Substitutions in a nanobody designed against MntR

The target is MntR, a bacterial transcriptional regulator. The site is largely helical, with a short stretch of strand, and mixes charged and nonpolar side chains. The binder is a 113-residue nanobody (VHH). All structures and binding outcomes here are computed predictions, not measurements.

Target sequence: MTIRESAEMYLETILVLSEKGAVRAIDIARAMNFSRPSVSVTVHNLEREHYLSISEDSTIKLEPKGLEIAERIYERHKVLSQLLESIGVSKETAAEDACKIEHDISEETFNCIKKAIKKSGLTAKAAPKASAKAKTTSTKKSK

Starting nanobody: DVQLQASGGGSVQAGGSLRLSCVASQNLPPNSIVGWYRQVPGSQRERVALILGAQIYYAGSVEGRFTISRDNAKNSIYLQMNNLKPEDSAVYYCRAFGNLFYWGQGTQVTVSS

Structure prediction before any mutation:
């Protein structure tokens, strides 16, 4: 795993944790199951490179540079997890495997995956209503 | 899936104001990451404003002029746009992070000189 892939994991984790409130290094260490010294080193390196900032109260905020990366990896995570669930992988395994894949595939491959999901209707929960686009269609419902 | 519908766009002269609204089809978690993006035809979609936890982000080009807010009781996200400039003309989209991959149709903002 390259240093950039590790940085991407941190930035994505910070974005996800932000949904729960203020983010501190201990929250990252807990979420990633990493040692606090390792997290501290990585977070300070990311601050030095302007991906994030650390406030006086030790809260971590994403800077625009870090936010761009975090959003990109977050989208990959969600799309890949959804794909894997749609082909029968359990939710927990799909999330774990999405994490392994999301950093290492090309943008071309990811864009093709997104297109395939939209064309095929491979949504995680489409089963009972999957027919809808097809419509309803027609005969009695319409469209 | 949560659907997001943006509205409130329109035409306004430079220096004017508009307020965009975005309503979600089901309740969003109170701390969910939400935001506004915009796109001019032929360009990539640009992040305009986000609420992420305790942080609010604004693009440098709109800082001081735009204000993002949310009202969890109304399940709504707003963008107050003041001192509008012609370069603010775009289709504006709202987004909530989570299970959303779809941008919806957005709302057109046109600022004339």
């Amino acid at each position: 795993m390259t240093i950039r892939e590790s940085a991407e994991m941190y930035l994505e984790t910070i974005l996800v944790l932000s949904e729960k409130g203020a983010v501190r290094a201990i929250d990252i260490a807990r979420a990633m199951n990493f040692s606090r010294p390792s997290v501290s080193v990585t977070v300070h390196n990311l601050e030095r490179e302007h991906y994030l900032s650390i406030s006086e109260d030790s809260t971590i905020k994403l800077e625009p540079k870090g936010l761009e990366i975090a959003e990109r990896i977050y989208e990959r995570h969600k799309v890949l997890s959804q794909l894997l669930e749609s082909i029968g992988v359990s939710k927990e395994t799909a999330a774990e495997d999405a994490c392994k894949i999301e950093h290492d595939i090309s943008e071309e491959t990811f864009n093709c995956i997104k297109k395939a999901i939209k064309k095929s209707g491979l949504t995680a929960k489409a089963a009972p209503k999957a027919s809808a686009k097809a419509k309803t269609t027609s005969t009695k419902k319409s469209k | 899936d949560v659907q997001l519908q943006a509205s409130g766009g329109g035409s306004v002269q430079a220096g004017g104001s508009l307020r965009l609204s975005c309503v979600a089809s089901q309740n969003l978690p109170p701390n969910s990451i939400v935001g506004w993006y915009r796109q001019v035809p032929g360009s990539q979609r640009e992040r305009v404003a986000l609420i992420l936890g305790a942080q609010i982000y604004y693009a440098g080009s709109v800082e001081g002029r735009f204000t993002i807010s949310r009202d969890n009781a109304k399940n709504s996200i707003y963008l107050q746009m003041n001192n509008l400039k012609p370069e603010d003309s775009a289709v504006y989209y709202c987004r909530a992070f989570g299970n959303l991959f779809y941008w919806g149709q957005g709302t057109q903002v046109t600022v004339s000189s």

Residues are numbered sequentially along each chain, not by an antibody scheme. Every substitution is made in the binder, on the best design so far.

For L100Q, in CDR3, the predicted outcome is a loss of affinity. The leucine has no stable contact with the target, and the mutant cannot be placed reliably, so the contacts do not explain the loss.

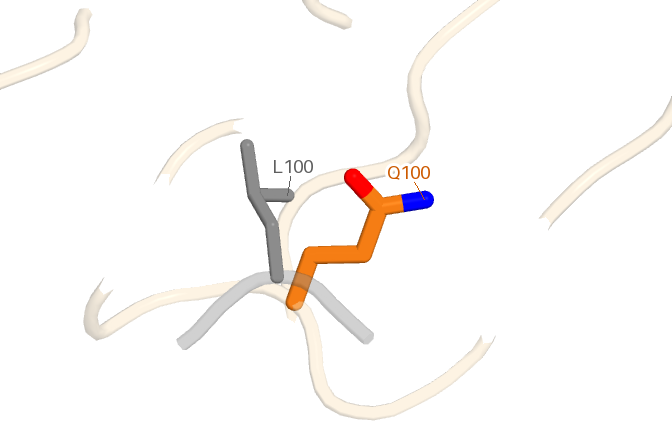
L100Q, with no target residue near enough to draw; close-ups show the old side chain in gray, the new in orange and target residues in blue. Dashes in these pictures mark polar contacts in a single prediction; the discussion ignores those that don't recur across predictions.

The Y57L mutant, in CDR2, is predicted to perform worse than the starting design. The tyrosine lies against target P64 and L67, whereas the mutant's placement is uncertain. Leucine keeps the nonpolar character but may lack the reach and flat face of the ring.

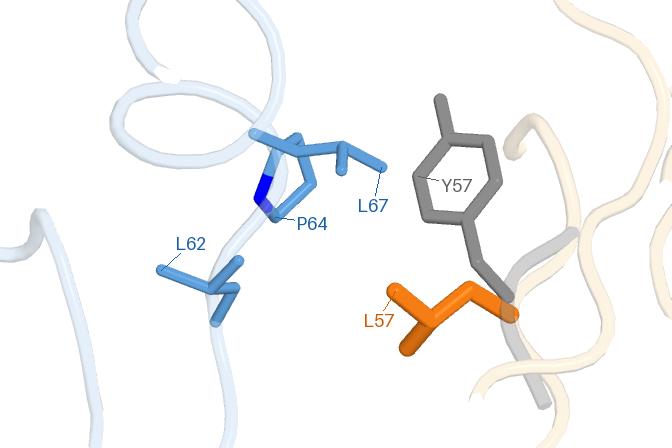
Y57L laid onto the earlier pose, with target L62, P64 and L67.

With G98P, in CDR3, modelled binding is weaker. The glycine backbone hydrogen-bonds to target Y74, and no dependable pose emerges with proline. Proline restricts the backbone and has no amide hydrogen, either of which could disturb the loop.

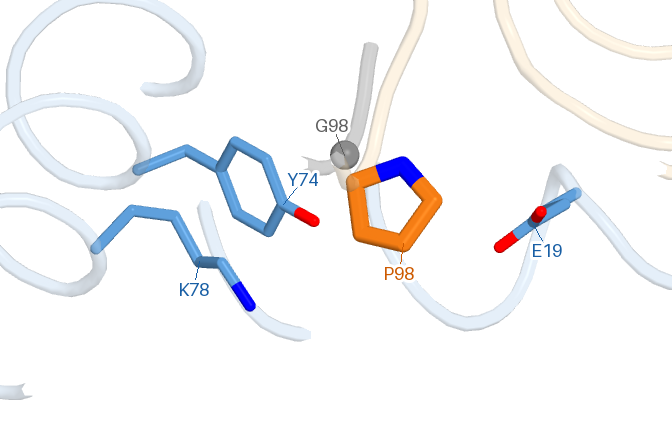
G98P with target E19, Y74 and K78.

L50I, in CDR2, brings a predicted loss of affinity. The leucine rests on target L67, while the mutant has no well-defined pose. Isoleucine is the same size but branches nearer the backbone, suggesting that shape matters here.

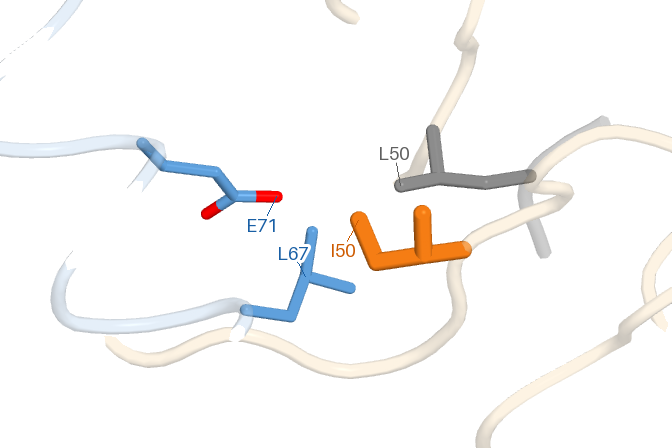
L50I with target L67 and E71.

The L52H mutant, also in CDR2, is expected to perform worse against the target. The leucine touches target L62, and histidine leaves the binding mode unresolved. A polar ring is probably a poor partner for that nonpolar side chain.

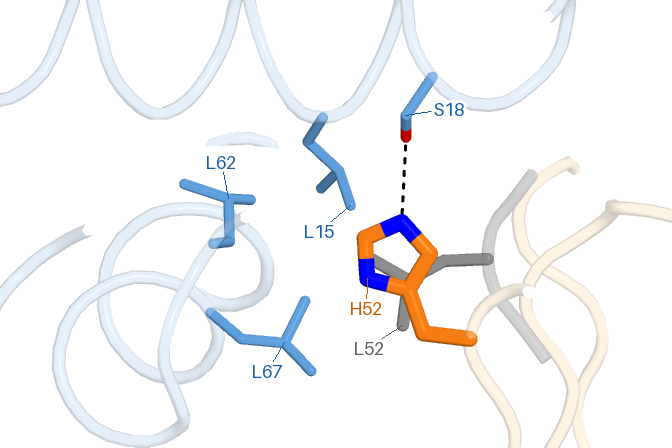
L52H with target L15, S18, L62 and L67.

For F101K, in CDR3, computed binding is weaker. The phenylalanine lies across target K78, V79 and Q82, and the mutant yields no trustworthy pose. Lysine removes the aromatic surface and may bring like charges together near target K78.

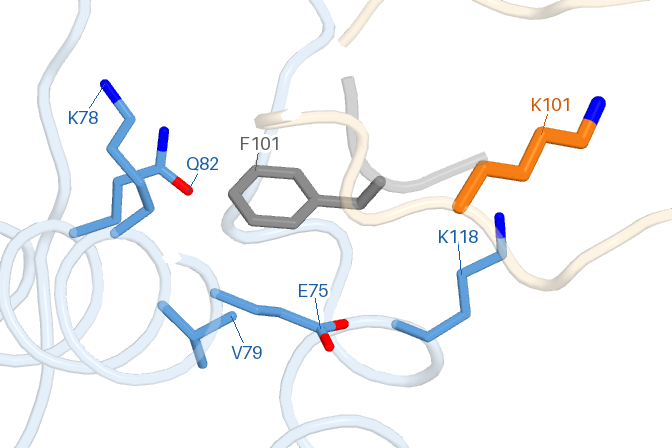
F101K with target E75, K78, V79, Q82 and K118.

Y57W gives a predicted drop in affinity. The tyrosine's packing against target P64 and L67 gives way to an uncertain placement. Since both leucine and tryptophan fare worse, this CDR2 position seems to favor tyrosine's particular shape or its hydroxyl.

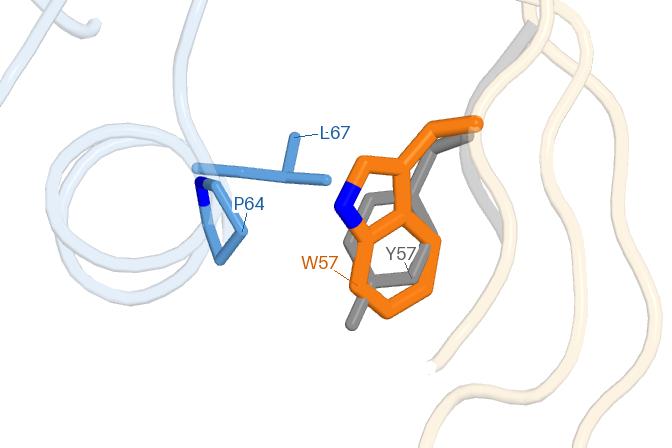
Y57W laid onto the earlier pose, with target P64 and L67.

The G98L mutant is predicted to perform far better than the starting design and is carried forward. The glycine's hydrogen bond to target Y74 disappears, and the leucine makes no lasting contact of its own, but the nanobody shifts. Binder I33 trades target E19 for Y74, binder Y57 trades target P64 for K61, and binder F97 gains target E75. Binder Q55 loses its hydrogen bond to the target L62 backbone. The benefit appears indirect, perhaps because leucine limits the flexibility of CDR3 without the severe constraint of proline.

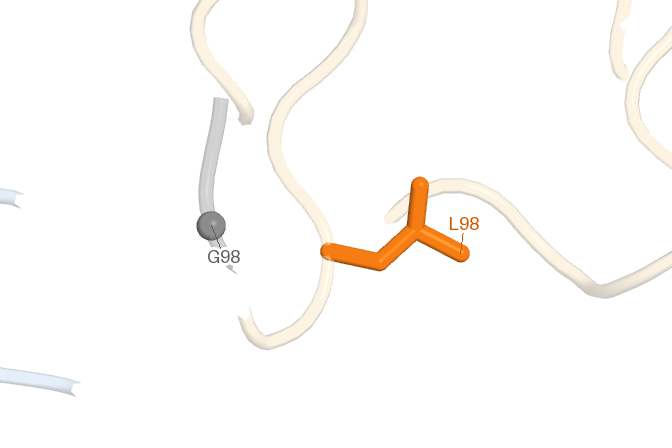
G98L with the old binder laid onto the new pose; no target residue is near enough to draw.

With S32G, in CDR1, modelled binding is on par with the best design so far, and the substitution is not kept. Neither residue consistently touches the target, which fits the lack of effect.

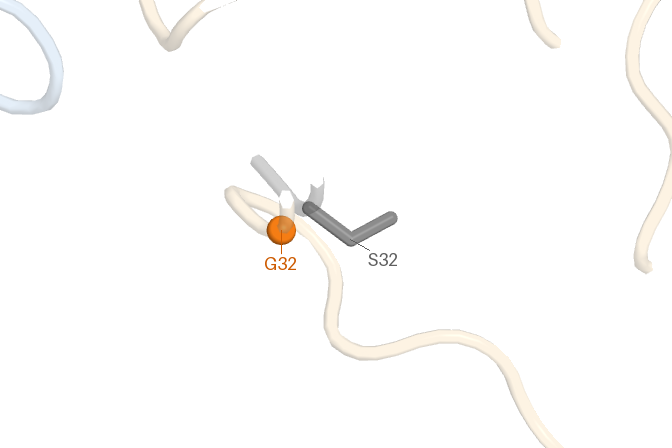
S32G, with no target residue near enough to draw.

For N99R, in CDR3, the predicted outcome is a large loss of affinity. The asparagine sits against target Q82 and hydrogen-bonds to it through the binder backbone. The mutant cannot be positioned with confidence, possibly because arginine is too long or is repelled by nearby target K78.

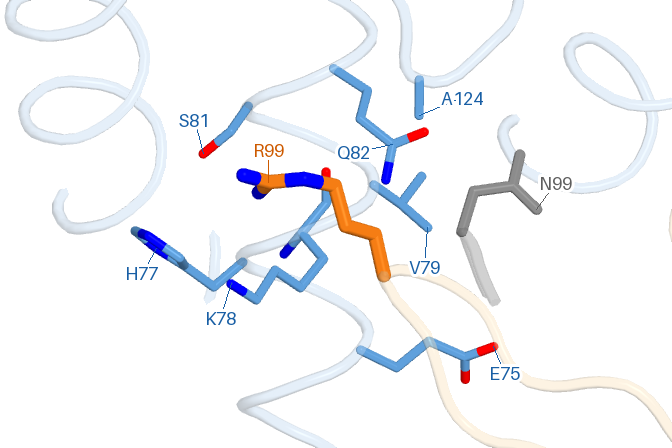
N99R laid onto the earlier pose, with target E75, H77, K78, V79, S81, Q82 and A124.

The L50R mutant is expected to perform far worse than the best design so far. Arginine still contacts target L67, as leucine does, but binder Y57 loses target K61 and L67, and binder N99 loses its backbone hydrogen bond to target Q82. Together with the isoleucine result, this suggests that leucine's fit helps seat the rest of the interface.

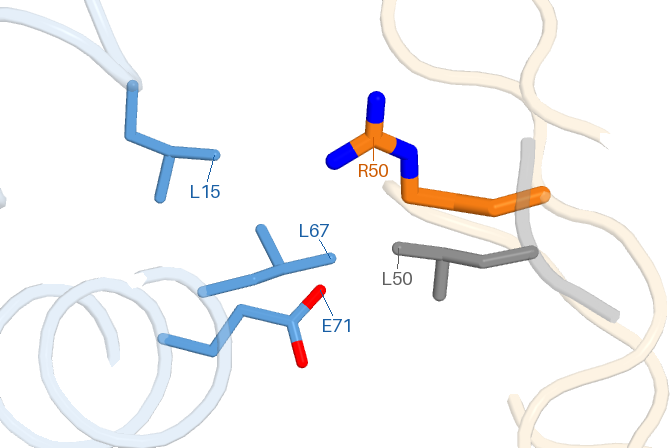
L50R with target L15, L67 and E71.

When L100Q is made on the G98L design, computed binding is stronger, and the substitution is kept. In this pose the leucine contacts target E75, V79, K114 and K118, while glutamine retains only E75 and K114. The backbone hydrogen bond from binder N99 to target Q82 also goes, as does the contact of binder Y102 with target K118. These losses do not explain the gain, although a polar amide may suit the charged surroundings. The same substitution is unfavorable in the starting design, where this position has no steady partner, so its value depends on context.

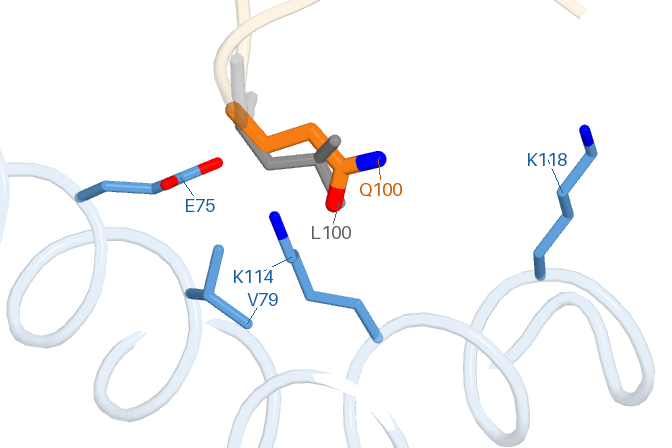
L100Q with target E75, V79, K114 and K118.

L52N brings a large predicted loss of affinity. The leucine now nestles against target L15, S18 and E19, and the mutant has no reliable pose. Like the histidine result, this points to a need for a nonpolar side chain in this part of CDR2.

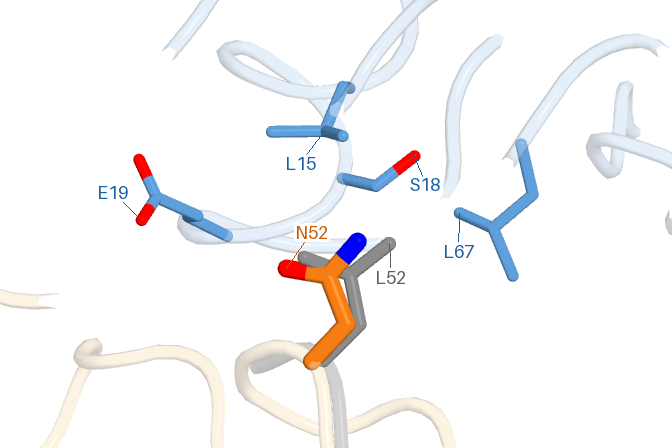
L52N laid onto the earlier pose, with target L15, S18, E19 and L67.

The Q55Y mutant, in CDR2, is predicted to perform worse. Glutamine only grazes target S18, G21, I60 and K61, whereas tyrosine presses against target L15 and S18 and the nanobody moves. Binder N31 and the backbone of binder A54 gain hydrogen bonds to target E19. However, binder I33, L50 and L52 lose target L15, L67 and S18, respectively. The ring seems to displace packing that is worth more than the new bonds.

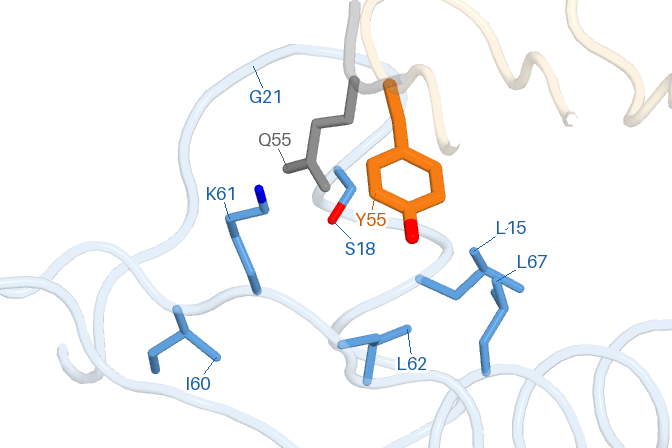
Q55Y with target L15, S18, G21, I60, K61, L62 and L67.

With N31L, in CDR1, modelled binding is weaker. Both side chains merely brush target E19, and binder L52 loses its contact with that residue. Leucine may offer the acidic side chain less than a polar amide does.

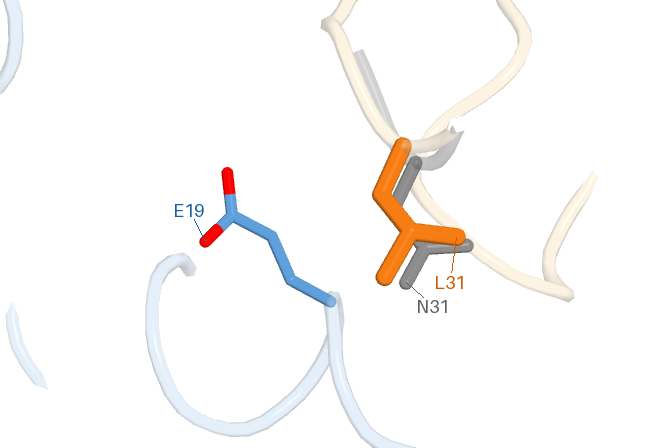
N31L with target E19.

For F97M, in CDR3, the predicted outcome is a gain of affinity, and the mutant becomes the best design so far. Methionine contacts target Y74, E75 and K78, just as phenylalanine does. Binder Y57 gains target L62 and binder N99 forms a hydrogen bond to target Q82, while binder Q100 loses target K114. The flexible side chain may let the loop settle more easily against the helix.

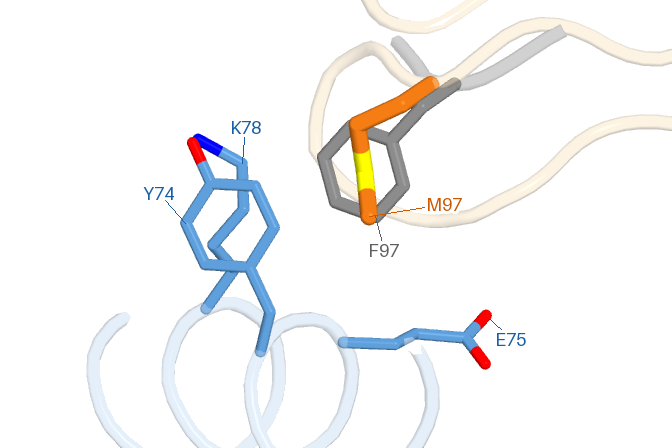
F97M with target Y74, E75 and K78.

The N31F mutant is expected to perform worse than the best design so far. Phenylalanine, like asparagine, makes only marginal contact with target E19, so the contacts give no clear cause. The result agrees with N31L in disfavoring a hydrophobic residue here.

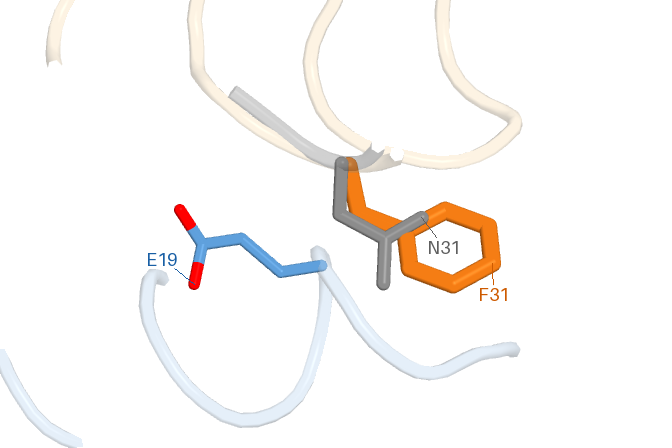
N31F with target E19.

With the reversion L98G, computed binding is far weaker. Leucine scarcely reaches target K78 and glycine scarcely reaches target Y74, yet the pose changes. Binder M97 moves from target E75 to E71, and binder F101 gains target V79 and I117. Binder I33 loses target Y74, and the salt bridge between binder R95 and target E71 breaks. This supports the inference that binder L98 acts through the loop's shape and the overall pose.

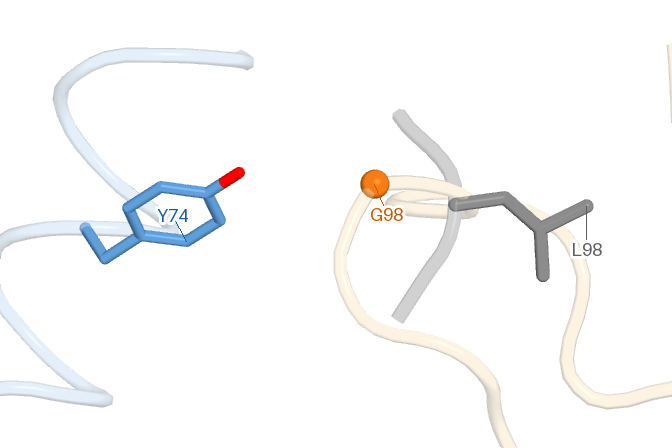
L98G with target Y74.

The best design overall carries F97M, G98L and L100Q. It is predicted to bind far better than the start, and its interface is modelled with confidence.

Final nanobody: DVQLQASGGGSVQAGGSLRLSCVASQNLPPNSIVGWYRQVPGSQRERVALILGAQIYYAGSVEGRFTISRDNAKNSIYLQMNNLKPEDSAVYYCRAMLNQFYWGQGTQVTVSS

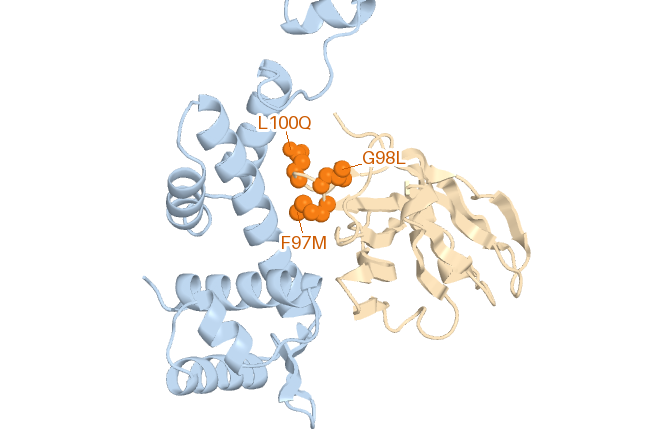
The final complex, with the target in pale blue, the binder in pale orange and side chains that differ from the start as orange spheres.

The predictions favor a binder that covers the target's nonpolar residues and pairs with its acidic ones. Binder I33 and L52 supply aliphatic packing on target L15, with I33 also reaching target Y74. Binder Y57 lies on target K61, L62 and L67 and hydrogen-bonds to the L62 backbone, while binder Q55 adds contact with target K61. Framework R47 and CDR3 R95 form salt bridges with target E71, although neither arginine is tested by substitution.

In CDR3, the favored combination is flexible methionine at 97 against target Y74, E75 and K78, leucine at 98 to set the pose, and asparagine at 99 for target Q82. Glutamine at 100, beside target E75, helps once leucine occupies 98, and phenylalanine at 101 rests on target E71 and E75.

On the binder, the predictions argue against glycine or proline at 98, positive charge at 50, 99 or 101, polar residues at 52, hydrophobic residues at 31 and a bulky ring at 55. Even conservative replacements of binder L50 and Y57 are disfavored.